Designing a minibinder for an Rf1-like protein

The target is protein Rf1, mitochondrial-like, from the plant order Sapindales; the sequence used may be a single domain. The site lies across several helices and mixes hydrophobic and charged side chains.

Target sequence: MANGNREFGVVCKPNTVTYNTIIDGLCKEGFVDKAKELFLQMKDENINPNVVTYNSLIHGFCYANDGNEAEYLFIEMMDRGLQSDVVTFNVIMDELCKNRKMDEATRLLDLMIQGGVRPDAFVHNPLIDGFDRAMKIFFFYGE

The starting minibinder, 63 residues long: MSREERRKKARFDKNYAKAMRYARTDEDRAELDAIRDRAIRDGGPLGEIIDVMMVTNRLKAAQ

Backbone model:
């Protein structure tokens, strides 16, 4: 158990980057419940989660087949005014469609378009029956 | 009511209250009330949370 921390004798105070690094590592190893515990701890310590924090958790919970938690986290990120990237949005869309939540997927797509997200960000998800999603994009742009 | 159900209800109520602050007309409030009635009847708040967020964005843009 010898490491560089012993050499310096200093316990570093956690910040958002510190939490994000650990949360991401836990999510990638499949330890999503522990990652969630640290996420709650960082909020309790008034250390603000950012888009990187949410992306790691959302991807982690999706890969762990807990789509309900991933959906909740995505909505929480949007409530905080944080902007989702296209990769995370596609992950959530795949999760909704995989679980046959097509009405919710359509509503979420409409919400993102209303917020100014460009529709070309959505064209990389052909695995869903994307007929409805593709028709909505075409309808809004095929004037 | 389970802890998950309480989280979802609290999220809906927060978004509903936010949207109501932007409502200007009886028609705006009636639209939001119709969403709330559907959320209660269907017991599934995700779609209704999204619907309320869409109304909020539309009402904010009109200001």
């Amino acid at each position: 158990m010898a490491n560089g921390n012993r050499e310096f004798g200093v316990v570093c105070k956690p910040n958002t980057v510190t939490y994000n690094t650990i949360i991401d590592g836990l999510c990638k190893e499949g330890f999503v419940d522990k990652a969630k515990e640290l996420f709650l701890q960082m909020k309790d310590e008034n250390i603000n989660p950012n888009v990187v924090t949410y992306n790691s958790l959302i991807h982690g919970f999706c890969y762990a087949n807990d789509g309900n938690e991933a959906e909740y986290l995505f909505i929480e990120m949007m409530d905080r005014g944080l902007q989702s990237d296209v990769v995370t949005f596609n992950v959530i869309m795949d999760e909704l469609c995989k679980n046959r939540k097509m009405d919710e997927a359509t509503r979420l797509l409409d919400l993102m378009i209303q917020g100014g997200v460009r529709p070309d960000a959505f064209v990389h998800n052909p695995l869903i029956d994307g007929f409805d999603r593709a028709m909505k994009i075409f309808f809004f742009y095929g004037e | 009511m389970s802890r998950e159900e309480r989280r979802k209800k609290a999220r809906f109520d927060k978004n509903y209250a936010k949207a109501m602050r932007y409502a200007r007309t009886d028609e705006d409030r009636a639209e939001l009330d119709a969403i709330r009635d559907r959320a209660i009847r269907d017991g599934g708040p995700l779609g209704e949370i999204i619907d309320v967020m869409m109304v909020t964005n539309r009402l904010k843009a009109a200001q």

All structures and binding changes here are computed from a model of the interface, not measured. Each variant is made from, and compared with, the best design so far, the incumbent. Changed residues always belong to the binder, and their contact partners to the target.

Problem. In binder helix 1, Arg11 lies against target Tyr72 and Ile75 and salt-bridges Glu76, while Asn15 hydrogen-bonds to Asp79. In helix 3, Ile49 grazes Ile75. What do lysine in place of Arg11, proline in place of Asn15 and valine in place of Ile49 do to binding?

Solution. They impair predicted binding, and no reliable binding arrangement emerges. Proline cannot supply asparagine's hydrogen bond and may distort the helix, though its effect is not isolated.

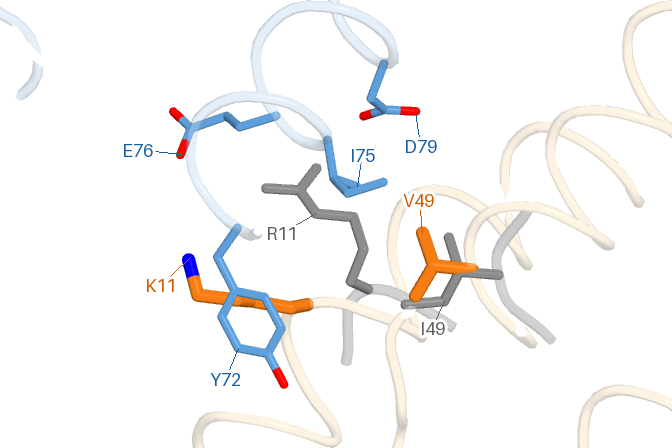
Lysine at 11 and valine at 49 near target Tyr72, Ile75 and Glu76, with old side chains gray, new ones orange and target residues blue. Throughout, dashed lines are the polar contacts of just the one model drawn; the text follows the consensus of the predictions, so the two can differ.

Problem. In helix 3, Leu46 contacts target Glu71, Ile75 and Glu104, Asp51 pairs with Arg107, and Gly47 and Arg58 only brush the target. With valine in place of Leu46, serine of Gly47, alanine of Asp51 and leucine of Arg58, would you expect a stronger or weaker binder?

Solution. Weaker, by prediction, with its placement uncertain. Valine's shorter reach and the removal of a salt bridge may both contribute.

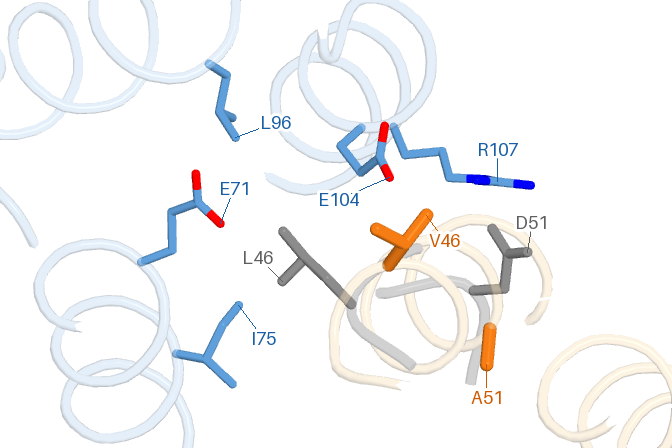
Valine at 46 and alanine at 51, with target Ile75, Glu104 and Arg107.

Problem. Arg7, in helix 1, pairs with target Glu69 but sits near the like-charged Lys36. Arg11 and Asn15 engage Glu76 and Asp79. Can leucine in place of both Arg7 and Asn15, with isoleucine in place of Arg11, be regarded as beneficial?

Solution. No, the set is predicted to be detrimental, giving no convincing complex. Three target carboxylates lose polar partners at once, a plausible cost.

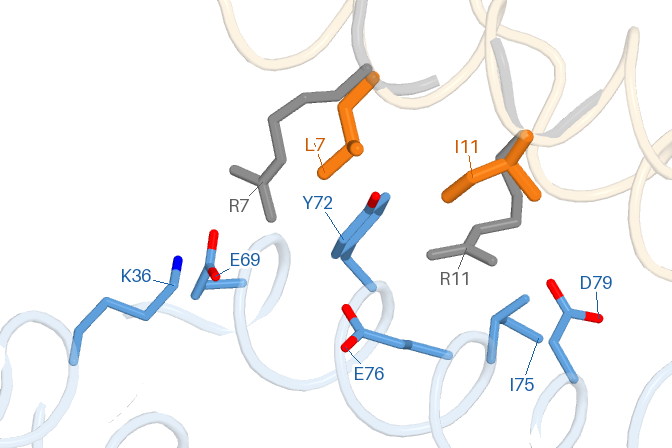
Isoleucine at 11 and leucine at 7, with target Lys36, Glu69 and Glu76.

Problem. Arg11 touches target Tyr72 and Ile75 and pairs with Glu76. Does leucine in place of Arg11 undermine what the incumbent does well?

Solution. No, it builds on it: predicted binding improves, and this becomes the incumbent. Leu11 rests against Tyr72, Ile75 and Asp79, and binder Lys18 gains a salt bridge to Asp79. A compact, uncharged side chain may suit this spot better than arginine.

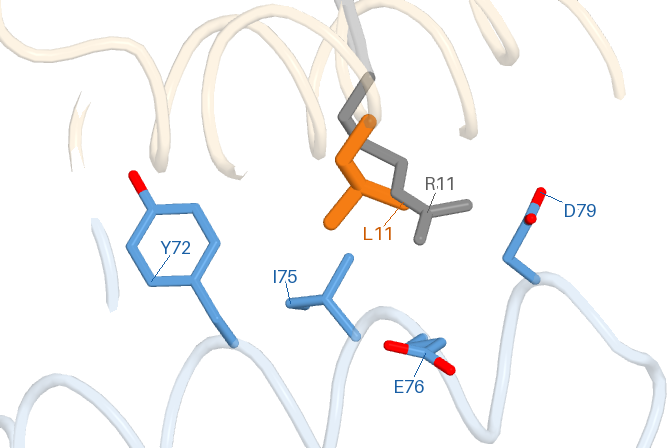
Leucine at 11, with target Tyr72, Ile75, Glu76 and Asp79.

Problem. Leu11 contacts target Tyr72, Ile75 and Asp79; Asp33, in helix 2, has no steady partner; Pro45 grazes Tyr72; and Met54 meets Asp110, Leu111 and Gln114. What's the verdict on arginine in place of both Leu11 and Asp33, glycine of Pro45 and lysine of Met54?

Solution. Unfavorable: weaker predicted binding. Arg11 forms salt bridges with Glu76 and Asp79, and Lys54 with Asp110, but binder Lys14 and Lys18 lose theirs with Asp79. The new charge pairs may largely displace old ones.

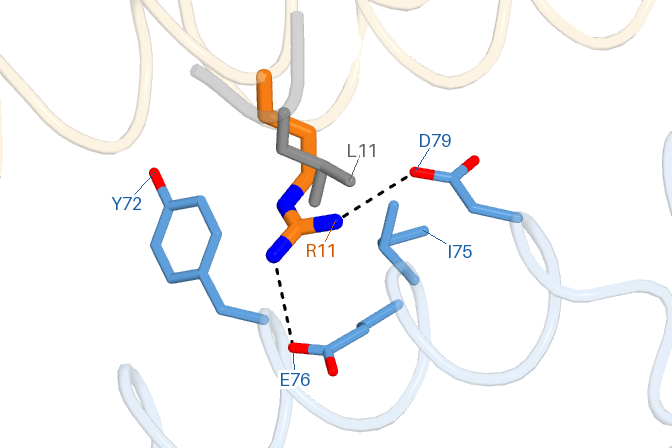
Arginine at 11, with target Tyr72, Glu76 and Asp79.

Problem. Arg7, Lys14 and Asp51 pair with target Glu69, Asp79 and Arg107 respectively, and Leu46 nestles among Glu71, Tyr72, Ile75 and Glu104. Imagine lysine in place of Arg7, glutamate of Lys14, methionine of Leu46 and asparagine of Asp51. How would affinity compare?

Solution. Predicted affinity is far lower, with no dependable docking. Glutamate may repel Asp79, and asparagine gives up the charge that attracts Arg107.

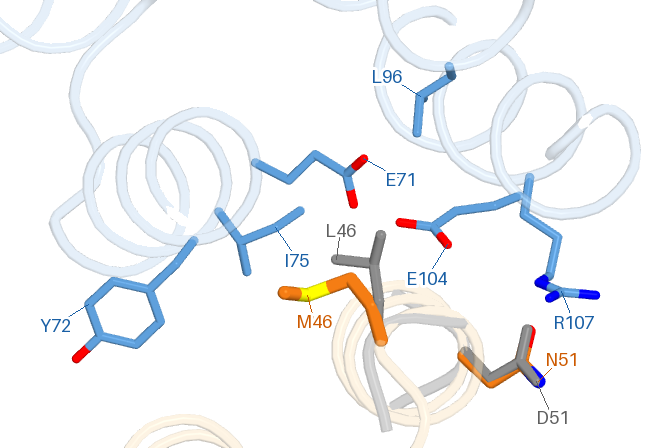
Methionine at 46 and asparagine at 51, with target Ile75, Glu104 and Arg107.

Problem. Arg7 and Lys14 hold those same salt bridges, Ile50 contacts target Ile75, Arg107, Leu108 and Leu111, and Arg58 has no lasting contact. What do glutamine in place of Arg7, threonine of Lys14, alanine of Ile50 and valine of Arg58 do to binding?

Solution. They greatly impair modelled binding, leaving the arrangement unresolved. Alanine probably leaves the target's hydrophobic patch poorly covered, while two charge pairs also disappear.

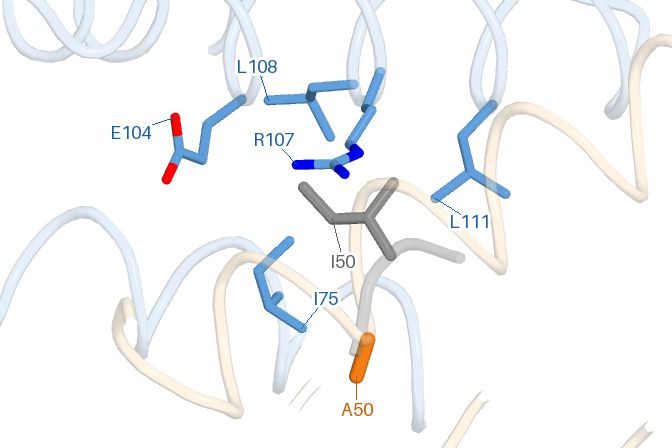
Alanine at 50, with target Ile75, Leu108 and Leu111.

Problem. Lys14 pairs with target Asp79 and Asp51 with Arg107, while Ile50 and Met54 both touch Leu111. With valine in place of Lys14, leucine of Ile50, serine of Asp51 and glutamine of Met54, is the binder stronger or weaker?

Solution. Stronger in the model, and all four changes carry forward. Leu50 contacts Ile75, Glu104, Arg107 and Leu111. Ser51 and Gln54 hydrogen-bond to Arg107, and Gln54 also to Asp110. This network may outweigh the Asp79 salt bridges lost at binder positions 14 and 18, though no single change can be credited.

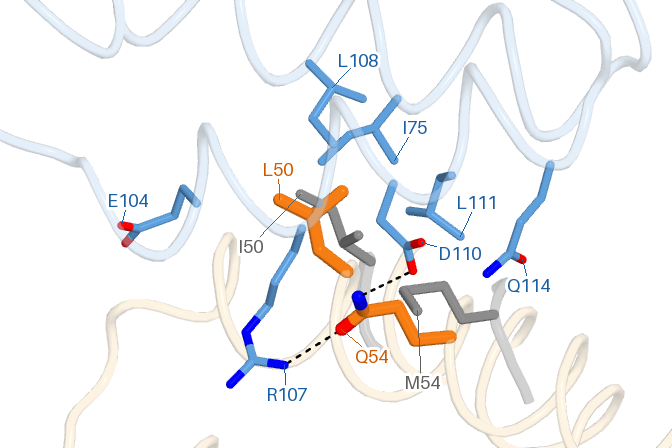
Leucine at 50 and glutamine at 54, with target Arg107, Asp110 and Leu111.

Problem. Arg7 now pairs with target Glu69 and Glu76, Lys8 leans on Tyr72, and Leu11 touches Ile75 and Glu76. Can leucine in place of Arg7, asparagine of Lys8 and isoleucine of Leu11 be considered beneficial?

Solution. No, they are computed to be detrimental. The binder docks differently, with Leu7 against target Glu37, Leu38 and Gln41, and Ile11 against Leu26, Lys34 and Leu38. The two positive charges may help hold helix 1 in its earlier position.

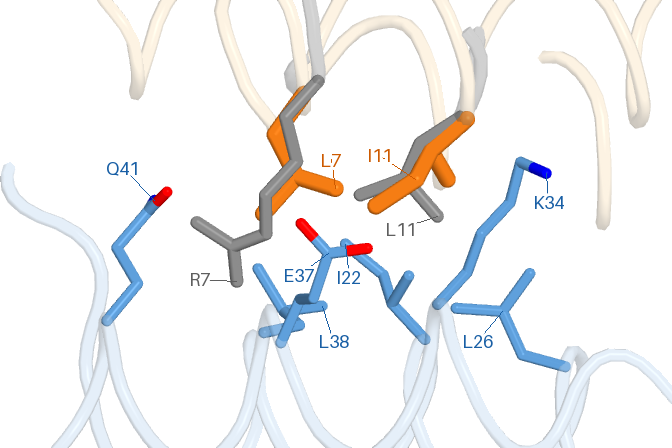
Leucine at 7 and isoleucine at 11, with target Leu26, Leu38 and Gln41.

Problem. Ile49 rests on target Tyr72. Does methionine in place of Ile49 undermine what the incumbent does well?

Solution. Yes, predicted binding weakens. Yet Met49 reaches both Tyr72 and Ile75, and binder Leu11 gains contact with Asp79. The contacts do not explain this result.

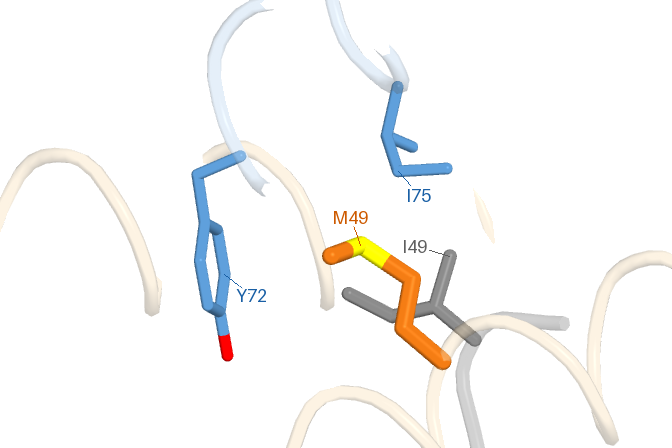
Methionine at 49, with target Tyr72 and Ile75.

Problem. Arg7 pairs with target Glu69 and Glu76, Lys8 touches Tyr72, Leu46 sits among Glu71, Ile75 and Glu104, and Ser51 hydrogen-bonds to Arg107. What's the verdict on glutamine in place of Arg7, tyrosine of Lys8, phenylalanine of Leu46 and glutamate of Ser51?

Solution. Unfavorable: much weaker predicted binding, without a trustworthy structure. The rings may crowd the interface, and helix 1 loses positive charge opposite acidic target residues.

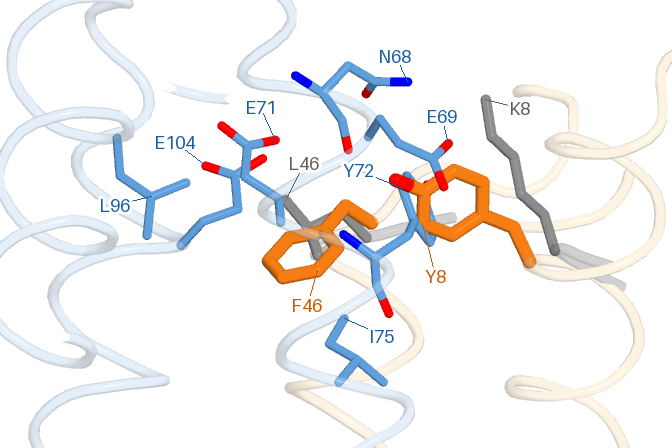
Phenylalanine at 46 and tyrosine at 8, with target Glu69, Tyr72 and Ile75.

Problem. Leu11 and Leu50 both touch target Ile75, Asn15 hydrogen-bonds to Asp79, and Gln54 to Arg107 and Asp110. Imagine arginine in place of both Leu11 and Asn15, isoleucine of Leu50 and methionine of Gln54. How would affinity compare?

Solution. Computed affinity is far lower, and the binder finds no clear seat. Two long arginines may compete for room near Asp79, while methionine cannot make glutamine's side-chain hydrogen bonds.

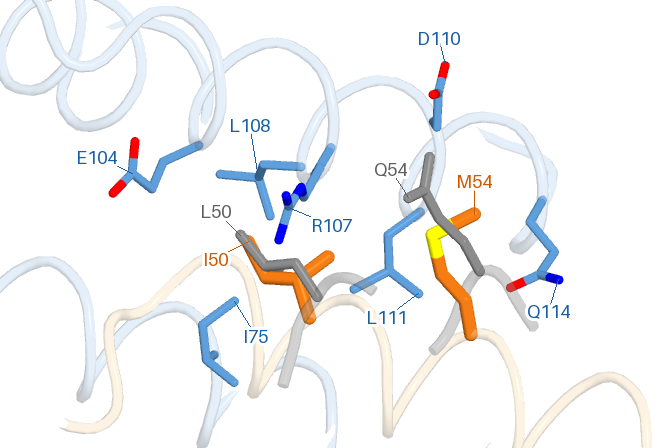
Isoleucine at 50 and methionine at 54, with target Arg107, Asp110 and Leu111.

Problem. Leu11 contacts target Ile75 and Glu76, Asn15 engages Asp79, and Leu50 spans Ile75, Glu104, Arg107 and Leu111. What do phenylalanine in place of Leu11, glutamine of Asn15 and valine of Leu50 do to binding?

Solution. They sharply impair predicted binding, and the new contacts cannot be read reliably. Each change keeps the broad chemistry but alters size, which suggests a problem of fit.

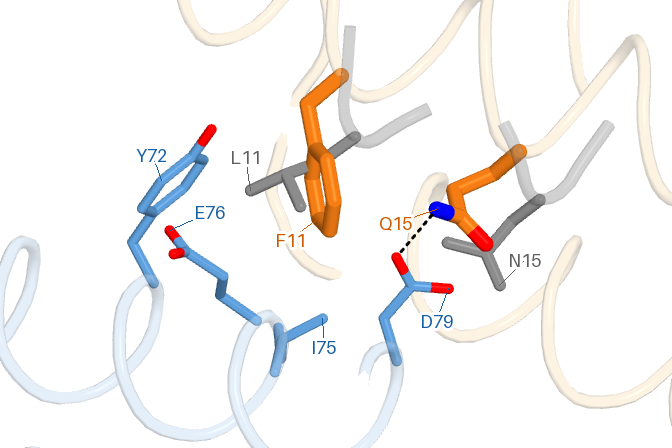
Phenylalanine at 11 and glutamine at 15, with target Tyr72, Glu76 and Asp79.

Problem. Glu4, in helix 1, pairs with target Lys36 near the like-charged Glu69, Leu11 touches Ile75 and Glu76, and Ile49 meets Tyr72. With aspartate in place of Glu4, asparagine of Leu11 and methionine of Ile49, would you call the binder stronger or weaker?

Solution. Much stronger, by prediction, and this becomes the incumbent. Asp4 keeps its salt bridge, Asn11 hydrogen-bonds to Tyr72, Glu76 and Arg80, and Met49 covers Tyr72, Ile75 and Asp79. Binder Arg3 gains a salt bridge to target Asp44 and Arg7 settles against Phe39 and Tyr72, although helix 3 sheds some contacts. Methionine alone was unfavorable, so the gain may reflect asparagine's bonds or the changes working together.

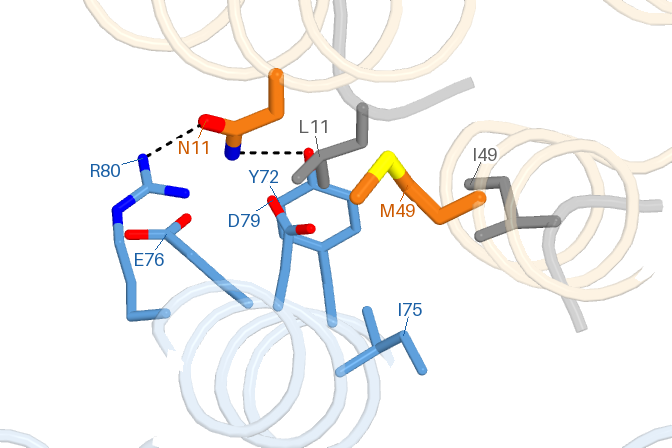
Asparagine at 11 and methionine at 49, with target Tyr72, Glu76 and Arg80.

Problem. Asn11 hydrogen-bonds to target Tyr72, Glu76 and Arg80. Can arginine in place of Asn11 be regarded as beneficial?

Solution. No, it is highly detrimental in the model. Arg11 pairs with Asp79 but approaches the target's positive Lys43, and asparagine's hydrogen bonds vanish. Binder Arg7 and Met49 also lose contact with Tyr72. Again, arginine seems to fit here less well than a shorter, neutral residue.

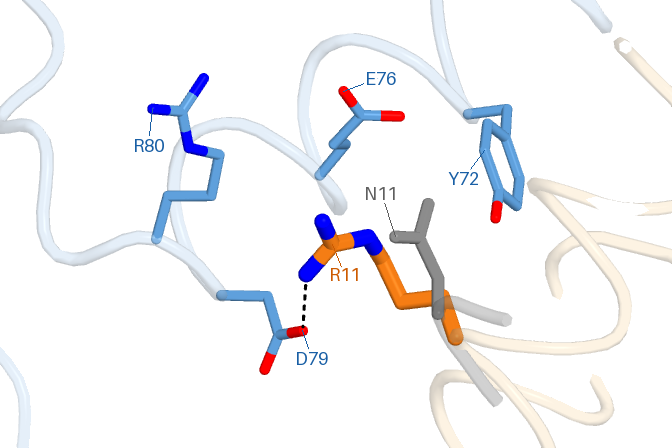
Arginine at 11, with target Glu76, Asp79 and Arg80.

Problem. Arg7 lies along target Phe39, Leu40 and Tyr72 and pairs with Glu69 and Glu76. Leu50 touches Glu104, Arg107 and Leu108, and Gln54 hydrogen-bonds to Arg107. Does isoleucine in place of both Arg7 and Gln54, with methionine in place of Leu50, undermine the incumbent?

Solution. Yes, predicted binding falls steeply, with no well-defined complex. Isoleucine can replace neither salt bridges nor a hydrogen bond, so both helices probably lose anchorage.

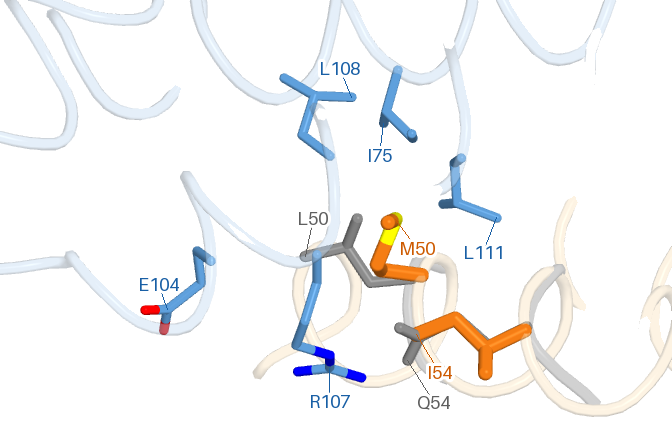
Methionine at 50 and isoleucine at 54, with target Arg107, Leu108 and Leu111.

Problem. Arg3 touches target Leu40 and pairs with Asp44, Arg7 bridges Glu69 and Glu76, and Pro45 rests on Tyr72. What's the verdict on lysine in place of Arg3, glutamine of Arg7 and alanine of Pro45?

Solution. Unfavorable: far weaker computed binding. Lys3 and Ala45 keep their predecessors' partners, but Gln7 leaves the glutamates to hydrogen-bond with target Lys43 and Asp44. Binder Lys8 nears the like-charged Lys36, Met49 loses Tyr72, and Met53 loses Ile75. Losing Arg7 is the likeliest cause, though it is not tested alone.

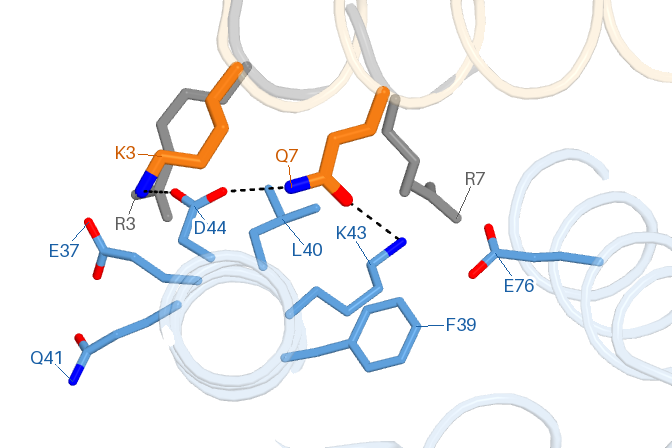
Glutamine at 7 and lysine at 3, with target Leu40, Lys43 and Asp44.

Problem. Lys8 pairs with target Glu69 and lies against Tyr72. Imagine a binder differing only by asparagine in place of Lys8. How would its affinity compare?

Solution. Expected affinity is far lower, and the binder cannot be placed with confidence. Short, neutral asparagine probably lacks both the reach for Tyr72 and the charge for Glu69.

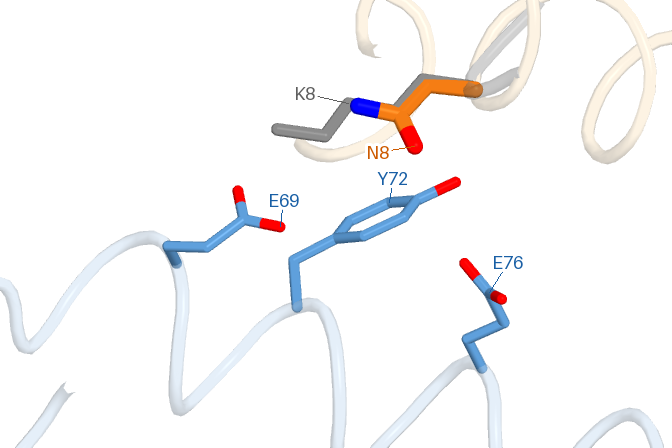
Asparagine at 8, with target Glu69, Tyr72 and Glu76.

The best design overall carries Asp4, Asn11, Val14, Met49, Leu50, Ser51 and Gln54. It is predicted to bind far better than the starting design, through a confidently modelled interface.

Final sequence: MSRDERRKKANFDVNYAKAMRYARTDEDRAELDAIRDRAIRDGGPLGEMLSVMQVTNRLKAAQ

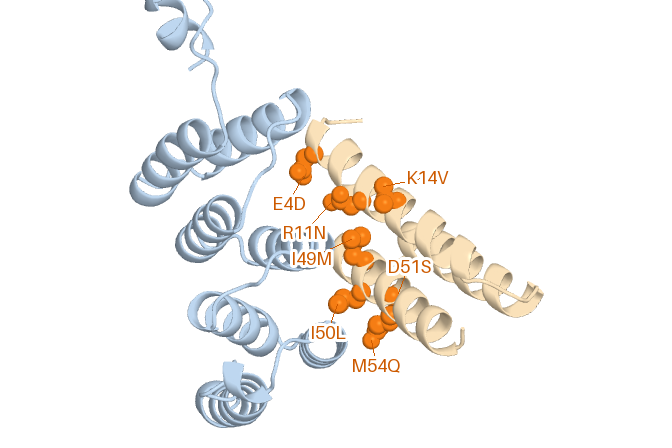
The final complex, with the target pale blue, the binder pale orange and side chains that differ from the start as orange spheres.

What, then, does this target want? On binder helix 1, the predictions favor long positive side chains: Arg3 for target Asp44, Arg7 for Glu69 and Glu76, and Lys8 for Glu69 and Tyr72. Of these, only Lys8 is tested alone. They also favor an acid at 4 opposite Lys36, and short, neutral hydrogen-bonding groups at 11 and 15, facing the stretch from Tyr72 to Arg80.

On helix 3, the favored design covers target Tyr72, Ile75, Leu108 and Leu111 with nonaromatic hydrophobic residues at 46, 49, 50 and 53, although methionine at 49 succeeds only alongside other changes. Neutral polar residues at 51, 54 and 57 hydrogen-bond to Arg107 and Gln114.

The predictions argue against arginine at 11 and asparagine at 8. Less directly, through grouped changes, they discourage replacing Arg7 or Asn15 and resizing the leucines at 46 and 50. Nor do they reliably reward an added salt bridge or contact, so judge each alongside what its neighbors lose.